A nanobody at the helix and strand edge of acylphosphatase

One glutamate stands out on a helix of bacterial acylphosphatase, where a nanobody loop curls around it and offers hydrogen bonds from several sides. We follow that nanobody through a series of mutants, each built on the running best and compared with it. Nothing here is measured: the structures and the effects on binding are all computed predictions.

Target sequence: MTMQDHAAAATITVRGRVQGVGYRMFALRTARELGLVGTVRNEPDGRTVTIEVEGDRAAIETFAARCAQGPPRAHVEDCRIEWRTPTGQYRDFRIEV

Starting nanobody: QVQLVESGGGLVQPGGSLRLSCAASGFEFDEYFINWVRQPPGKGLEWVSGISGLGKLKTYADSVEGRFTIIRDNDKKMVYLQMTSLKTEDTAVYYCAKDRQYFFRRGRRVAGLDSEGQGTQVTVSS

The predicted pose of the binder on its target:
């Protein structure tokens, strides 16, 4: 299939045993491998990781599939992908504190 | 106008195979997650499988994982459900449906779909 590359964006919300298991570093490495920019953060509830990601739509779909699996020590219970309009505000992929 | 048309159902014996087809028109097909849902006799809708707009994310209900494969062809605006090792419990009317947003709970989509066709009957019987 030949498609125009699209600038795309998504918010990915991952819930479960996903904090303290190397999830944010997993997301960082995966996003950089796929050429995606954005952020990843732990939420204060101790069970949620939120990712803002922008880039090629096919790469975001691949990234989301890997996020739904997570790193070996994670147990992902829920994974939500919400497409949104790209902001253009990111230059790299970073972990937020 | 938005249309999703299912086909390919039929009567098969346990252990058999079928391929269901979903033909789509009237919307930007490759922007939507496409799901297969089914309604067994006398029961509510049950999510079966889903595939993201560009096909990079495929998901399956636990009850069909390893037996069913979802495939999409965006050039032809088709989604298929390849079913193998069919069981009597797979008897249902099967529908395809579209969704812009993706949500998964332990690998399954929660029902609540906006658009679906007339369905195609799959009957698995000895």
């Amino acid at each position: 299939m030949t498609m125009q590359d699209h600038a795309a964006a998504a918010t990915i919300t991952v819930r479960g045993r996903v904090q303290g298991v190397g999830y944010r570093m997993f997301a960082l490495r995966t996003a950089r491998e796929l050429g995606l920019v954005g952020t990843v953060r732990n939420e204060p509830d101790g069970r949620t990781v939120t990712i803002e990601v922008e880039g090629d739509r096919a790469a975001i779909e691949t990234f989301a599939a890997r996020c739904a699996q997570g790193p070996p020590r994670a147990h992902v219970e829920d994974c939500r992908i919400e497409w949104r309009t790209p902001t253009g505000q990111y230059r790299d992929f970073r972990i937020e504190v | 106008q938005v249309q999703l048309v299912e086909s390919g159902g039929g009567l098969v014996q346990p252990g058999g195979s079928l391929r269901l087809s979903c033909a789509a028109s009237g919307f930007e097909f490759d922007e939507y997650f496409i799901n297969w849902v089914r309604q067994p006799p006398g029961k509510g809708l049950e999510w079966v499988s889903g595939i993201s707009g560009l096909g990079k994310l495929k998901t399956y209900a636990d009850s069909v994982e390893g037996r069913f494969t979802i495939i999409r062809d965006n050039d032809k605006k088709m989604v298929y459900l390849q079913m193998t090792s069919l069981k009597t419990e797979d008897t249902a009317v099967y529908y395809c449906a579209k969704d812009r947003q993706y949500f998964f709970r332990r690998g399954r989509r929660v029902a609540g779909l906006d658009s679906e066709g007339q369905g195609t009957q799959v009957t698995v019987s000895s």

Numbering runs sequentially along each chain and follows no antibody scheme. The glutamate is target E61, and the loop around it is the binder's CDR2, which uses S52 and the backbone from G53 to K56. Nearby, the binder's CDR3 lies along a strand, pairing the backbones of Y102, F104 and R106 with those of target I81, C79 and E77. All substitutions are in the binder.

The mutant with L57->K and Y102->W is predicted to bind far worse. In the starting design, binder L57 rests on target A65 in the helix, while Y102 lies against target I81 and W83. The mutant cannot be placed reliably, so there are no new contacts to read. A charged lysine may be a poor partner for alanine, but the two substitutions cannot be judged separately. Neither is kept.

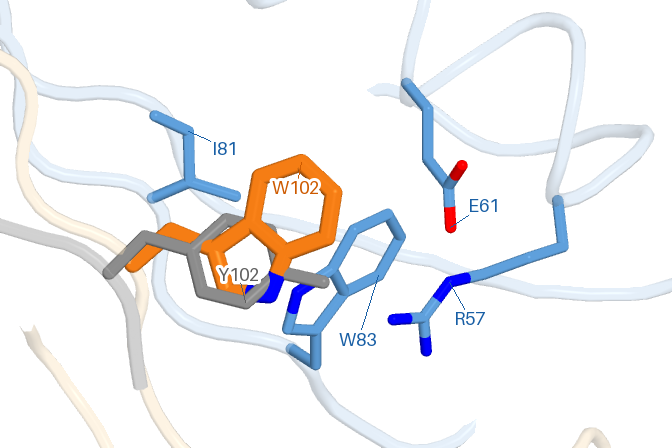
Y102->W near target R57, E61, I81 and W83, with the old side chain gray, the new one orange and target residues blue. Each close-up shows one of several predicted models, with close polar atoms joined by dashes; the discussion ignores those that don't recur across predictions.

With G53->L and R100->P, the binder's hold is expected to loosen sharply. G53 gives a backbone hydrogen bond to target E61, and R100 in CDR3 only grazes target W83. No dependable complex emerges after the change. Leucine could crowd the CDR2 turn, or proline could restrict the CDR3 backbone. The starting design stays.

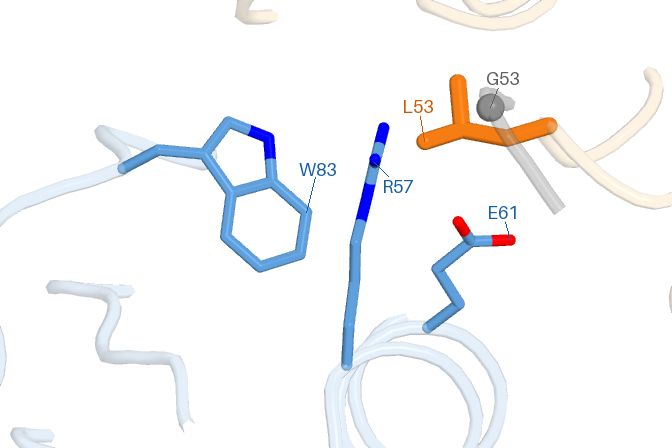
G53->L with target R57, E61 and W83.

For L54->E, Q101->Y and Y102->F, the predicted binding outlook is negative. E54 keeps leucine's contacts with target R57, A58 and E61, but puts an acid beside an acid. Y101 leans on target R80 instead of E82, and F102 keeps its backbone bond while losing its packing on target I81 and W83. Binder F33 moves against that pair and R106 bonds to target H75, but binder D30 loses its bond to target R57, and R105 its salt bridge to target D78. The gains apparently fall short, and the mutant is dropped.

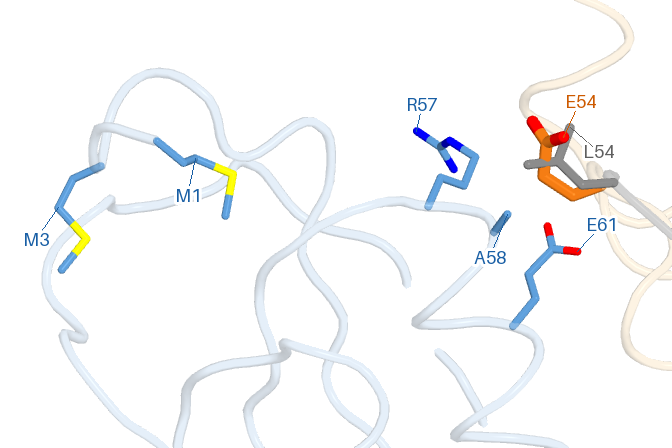
L54->E with target M1, M3, R57, A58 and E61.

Taken together, L54->W, K56->Q, R100->G and Y102->N are predicted to give much weaker binding than the running best. L54 and K56 both contact target E61, and Y102 covers nonpolar surface on the strand. Asparagine would cover less of it, and glycine could slacken CDR3, but without a trustworthy pose these remain guesses. The starting design remains the running best.

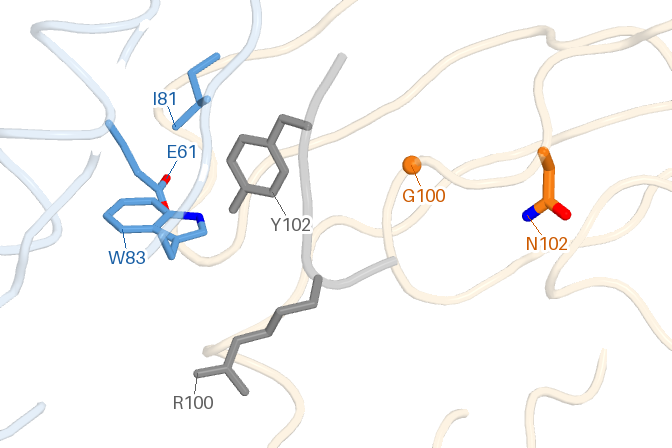
Y102->N and R100->G, laid onto the earlier design's pose, with target E61, I81 and W83.

What L54->D and R106->Q do, in the prediction, is greatly reduce binding. L54 sits against target R57, A58 and E61, and R106 pairs its backbone with target E77. The mutant has no convincing placement and is set aside. Both substitutions make the binder more negative near target glutamates, which may be the trouble.

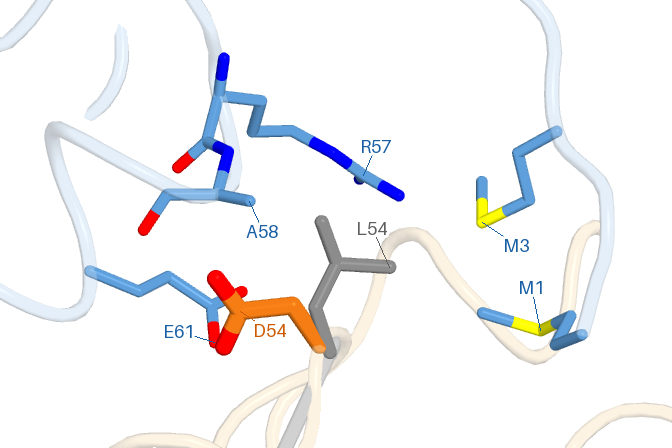
L54->D, laid onto the earlier design's pose, with target M1, M3, R57, A58 and E61.

The combination of I34->M and Q101->H is expected to leave the binder better able to bind. Position 34, at the end of CDR1, has no lasting target contact before or after. H101 keeps glutamine's packing on target E82, and adds packing on target W83 and a hydrogen bond to its backbone. Meanwhile binder F33 meets target I81, and Y102 lets go of target W83. A flat ring that can also hydrogen bond seems well suited here, though M34 may help indirectly. This mutant becomes the running best.

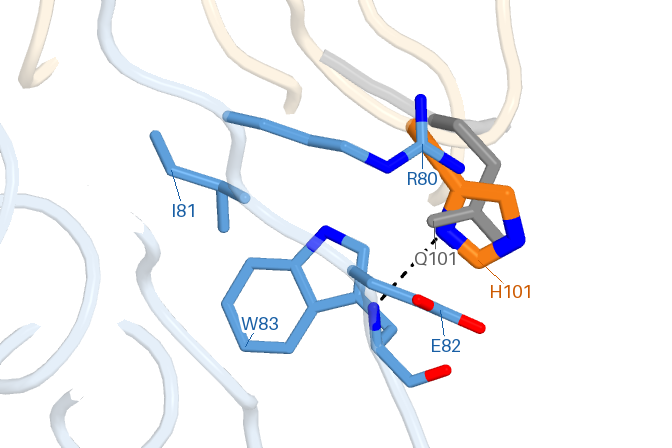
Q101->H with target R80, I81, E82 and W83.

The mutant carrying L54->M, K56->A, Y102->W and R106->Y is predicted to bind far better. Where Y102 touches only target I81, W102 reaches target E61, A64, I81 and W83, bridging helix and strand with its backbone bond intact. M54 adds target H6, A56 retains lysine's contacts with target E61, and Y106 lies on target H75 and E77. Binder F104 also gains target A68 and I81, although D30 parts from target R57.

The broad indole plausibly fills the space between helix and strand, but no substitution can claim the gain alone. The same tryptophan fares badly alongside L57->K, so its context evidently matters. All four substitutions are carried forward.

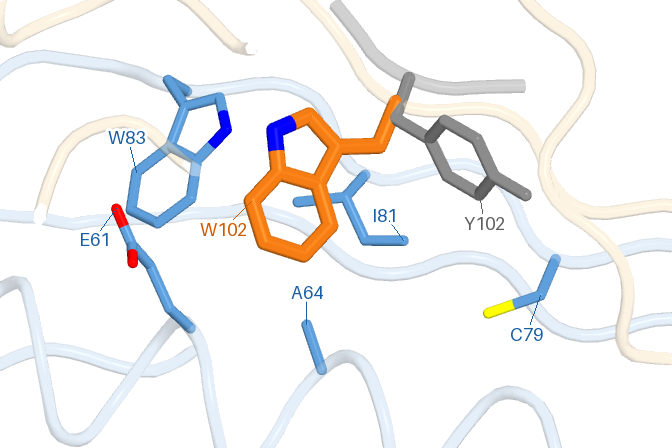
Y102->W with target E61, A64, C79, I81 and W83.

Once E28->D, M54->L, F103->N and Y106->R are present, the modelled hold loosens greatly. Position 28 in CDR1 stays out of steady contact. L54 gives up target H6, N103 hydrogen bonds to target R80 but loses the ring's contact with target D78, and R106 loses target H75 and the backbone bond to target E77. Binder W102 and F104 shed some packing, and G107 loses a bond to target Q69, suggesting that CDR3 sits less snugly overall. The running best is unchanged.

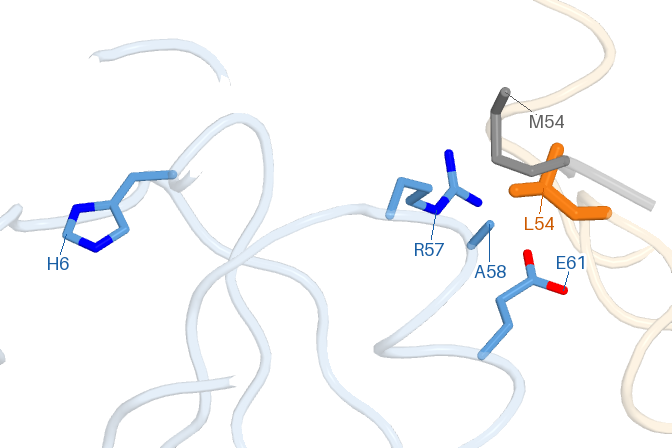
M54->L with target H6, R57, A58 and E61.

For S52->I, L57->F, W102->Y and Y106->F, the computed outlook is strongly negative. Isoleucine lacks the hydroxyl that S52 offers target E61, and tyrosine is smaller than the tryptophan spanning helix and strand. Either could matter, as could extra bulk against target A65, but the complex is too uncertain to tell. None is kept.

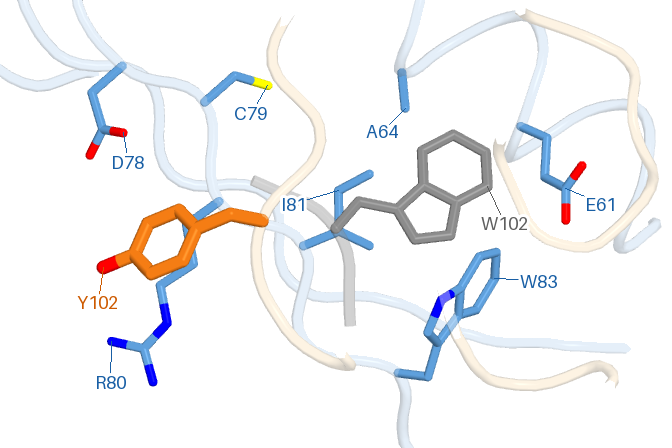
W102->Y with target E61, A64 and strand residues including I81 and W83.

As a pair, S52->G and Y106->F are expected to make binding much weaker than in the running best. G52 loses the hydrogen bond to target E61 and hardly reaches it. F106 keeps its contacts with target E77 but leaves target H75. Binder W102, though unchanged, comes away from target E61 and W83. Perhaps serine holds the glutamate where tryptophan can lean on it, although the second substitution clouds that reading. The pair is dropped.

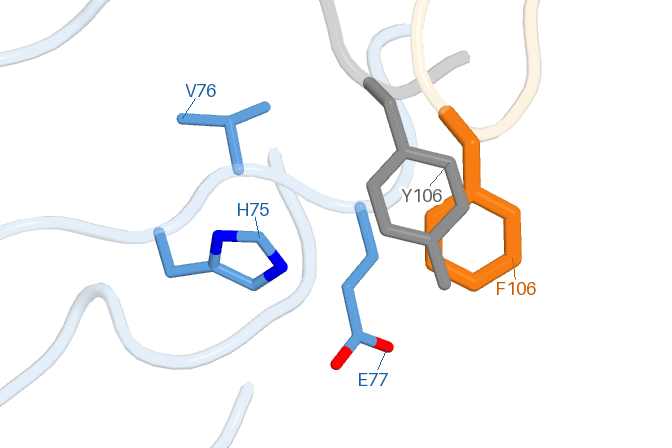
Y106->F with target H75, V76 and E77.

The predicted effect of S52->T, G53->A, R100->F and F104->Y is a steep fall in binding. S52 and G53 both bond to target E61, while F104 nestles against target A68 and I81. An added methyl or hydroxyl looks modest, but these snug spots may have no room for one. With no reliable pose, and R100 changed too, the cause stays open. The running best stands.

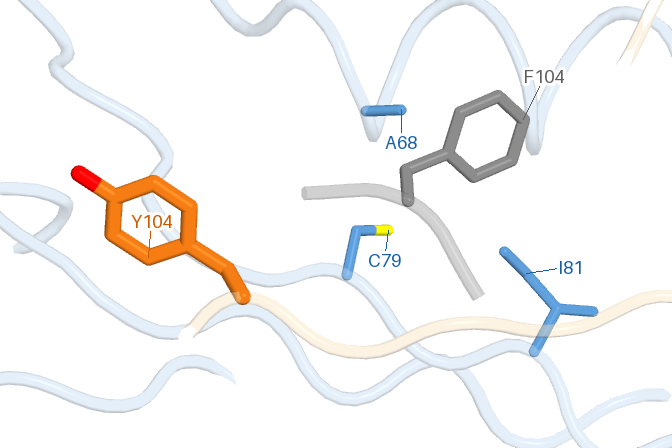
F104->Y, laid onto the earlier design's pose, with target A68, C79 and I81.

Introducing G53->N, F103->W and Y106->R is expected to leave the binder far less able to bind. The substitutions replace the glycine beside target E61, the ring over target D78 and R80, and the ring over target H75 and E77. No credible arrangement results, and the mutant is discarded. Since earlier designs dock with R106, suspicion leans toward the other two changes.

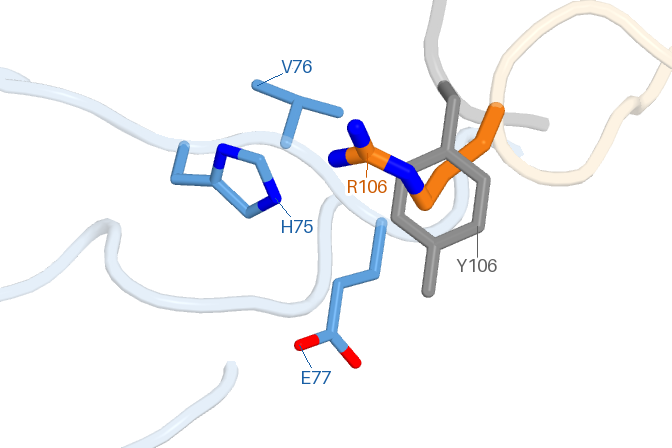
Y106->R with target H75, V76 and E77.

The mutant with Y32->F, K58->T and Y106->N is predicted to bind better. Binder positions 32 in CDR1 and 58 at the end of CDR2 make no consistent target contact in either form. N106 gives up the ring's packing on target H75 and E77 but preserves the backbone bond to E77, so the ring appears dispensable. The contacts do not explain the gain. All three substitutions join the running best.

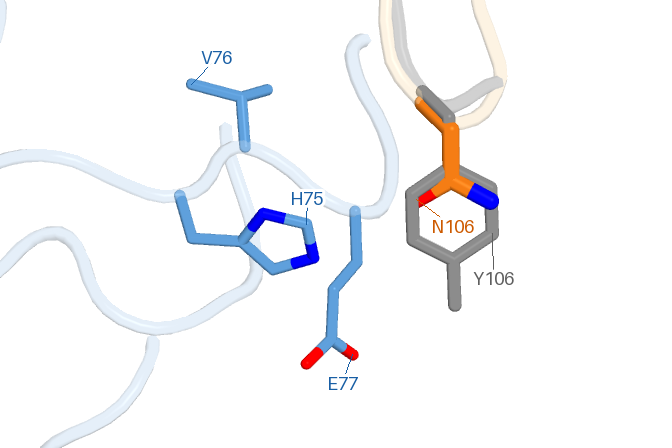
Y106->N with target H75, V76 and E77.

With G53->R, M54->K, G55->Y and F104->K in place, the hold is predicted to weaken drastically. Two glycines in the turn around target E61 acquire large side chains, and lysine replaces the ring lying on target A68, C79 and I81. The mutant finds no clear pose and is not kept. A crowded turn and a charge on a nonpolar patch are both plausible causes.

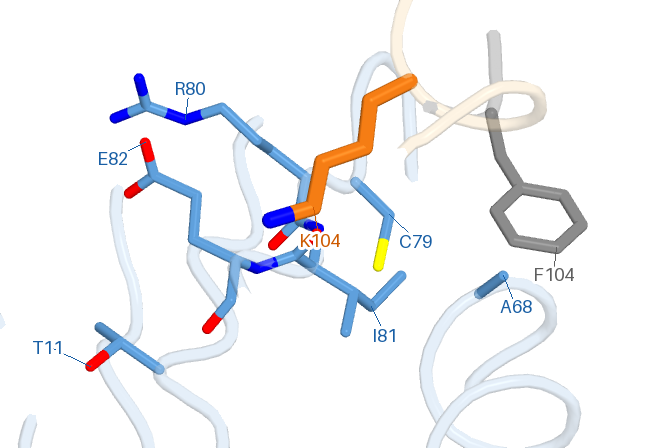
F104->K, laid onto the earlier design's pose, with target residues including A68, C79 and I81.

For N106->V and G107->L, the modelled binding outlook is much poorer. V106 loses the backbone bond to target E77 and merely brushes target V76, while L107 loses glycine's backbone bond to target Q69. Further back along CDR3, H101 and W102 both detach from target W83. Asparagine and glycine adopt backbone shapes that valine and leucine resist, so the loop may no longer bend as it needs to. The running best is retained.

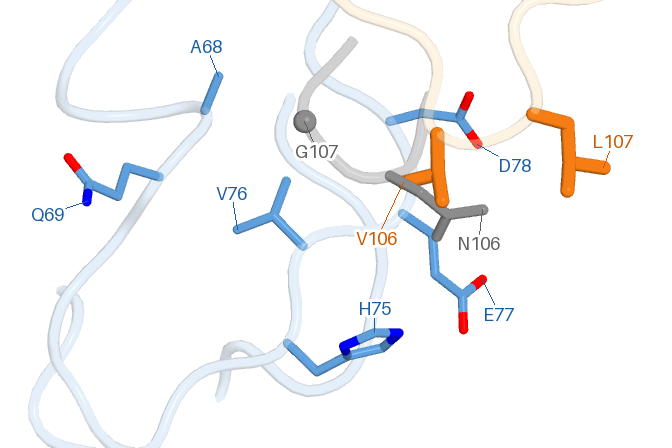
N106->V and G107->L with target A68, Q69, H75, V76, E77 and D78.

Together, S52->Y, A56->N and F104->W are computed to give far looser binding than the running best. Small S52 and A56 flank target E61, and F104 already fits against target A68, C79 and I81. Every replacement is larger, so crowding is a reasonable guess, though there is no dependable structure to check it against. These changes are dropped.

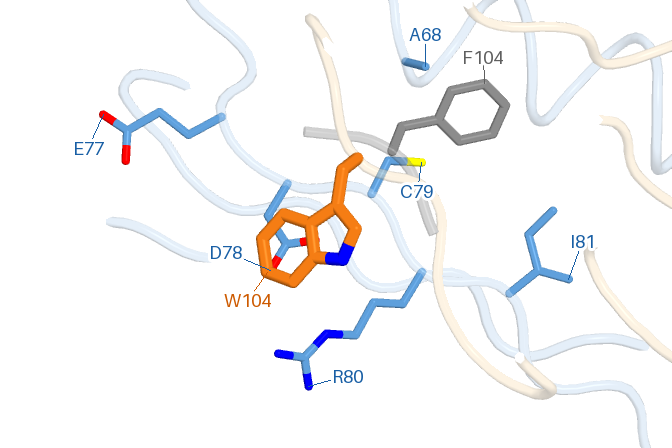
F104->W with target A68 and strand residues E77 to I81.

What G53->K and M54->N are predicted to do is cut binding severely. Both original residues bond to target E61 through their backbones, and M54 also covers target R57 and A58. The mutant's placement is unresolved. Lysine might seem a natural partner for glutamate, but preserving the turn and its packing probably matters more. Neither substitution is kept.

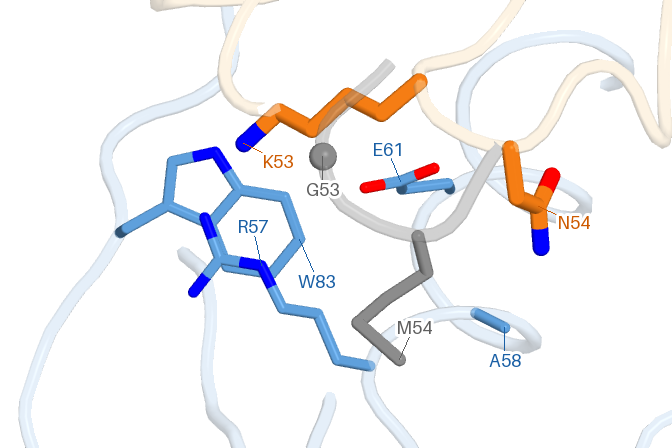
M54->N and G53->K with target R57, A58, E61 and W83.

The best design overall combines Y32->F, I34->M, L54->M, K56->A, K58->T, Q101->H, Y102->W and R106->N. Its interface is modelled with confidence, and it is predicted to bind far better than the start.

Final nanobody: QVQLVESGGGLVQPGGSLRLSCAASGFEFDEFFMNWVRQPPGKGLEWVSGISGMGALTTYADSVEGRFTIIRDNDKKMVYLQMTSLKTEDTAVYYCAKDRHWFFRNGRRVAGLDSEGQGTQVTVSS

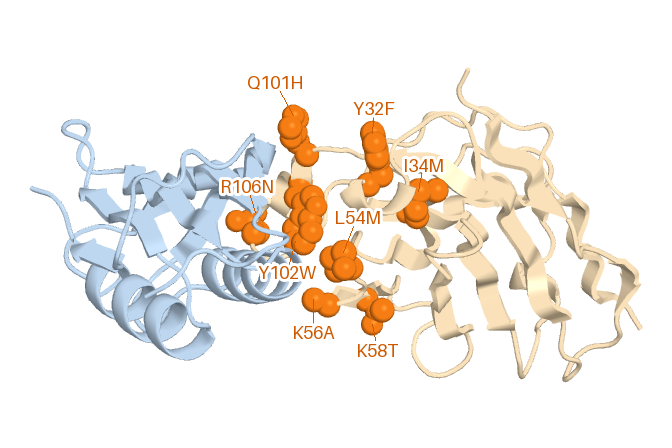
The final complex, with the target pale blue, the binder pale orange and side chains that differ from the start as orange spheres.

On the helix, the predictions favor a compact cradle for target E61: serine at binder position 52, glycine at 53, and backbone hydrogen bonds from the turn. Methionine at 54 and leucine at 57 provide nonpolar packing, and alanine is enough at 56.

Along the strand, they favor backbone pairing through binder positions 102, 104 and 106. Histidine at 101 meets target E82 and W83, tryptophan at 102 spans helix and strand, and phenylalanine at 104 covers target A68, C79 and I81. Binder F103 lies on target R80, R105 pairs with the charge of target D78, and N106 and G107 hold backbone bonds to target E77 and Q69.

The predictions argue against replacing binder S52, G53, F104 or G107, putting a charge at 54, or shrinking the ring at 102. Each warning comes from mutants with several substitutions, so none is established alone. Together they favor small residues where the loops turn, well-fitted rings over the nonpolar surface, and unbroken backbone pairing along the target's strand.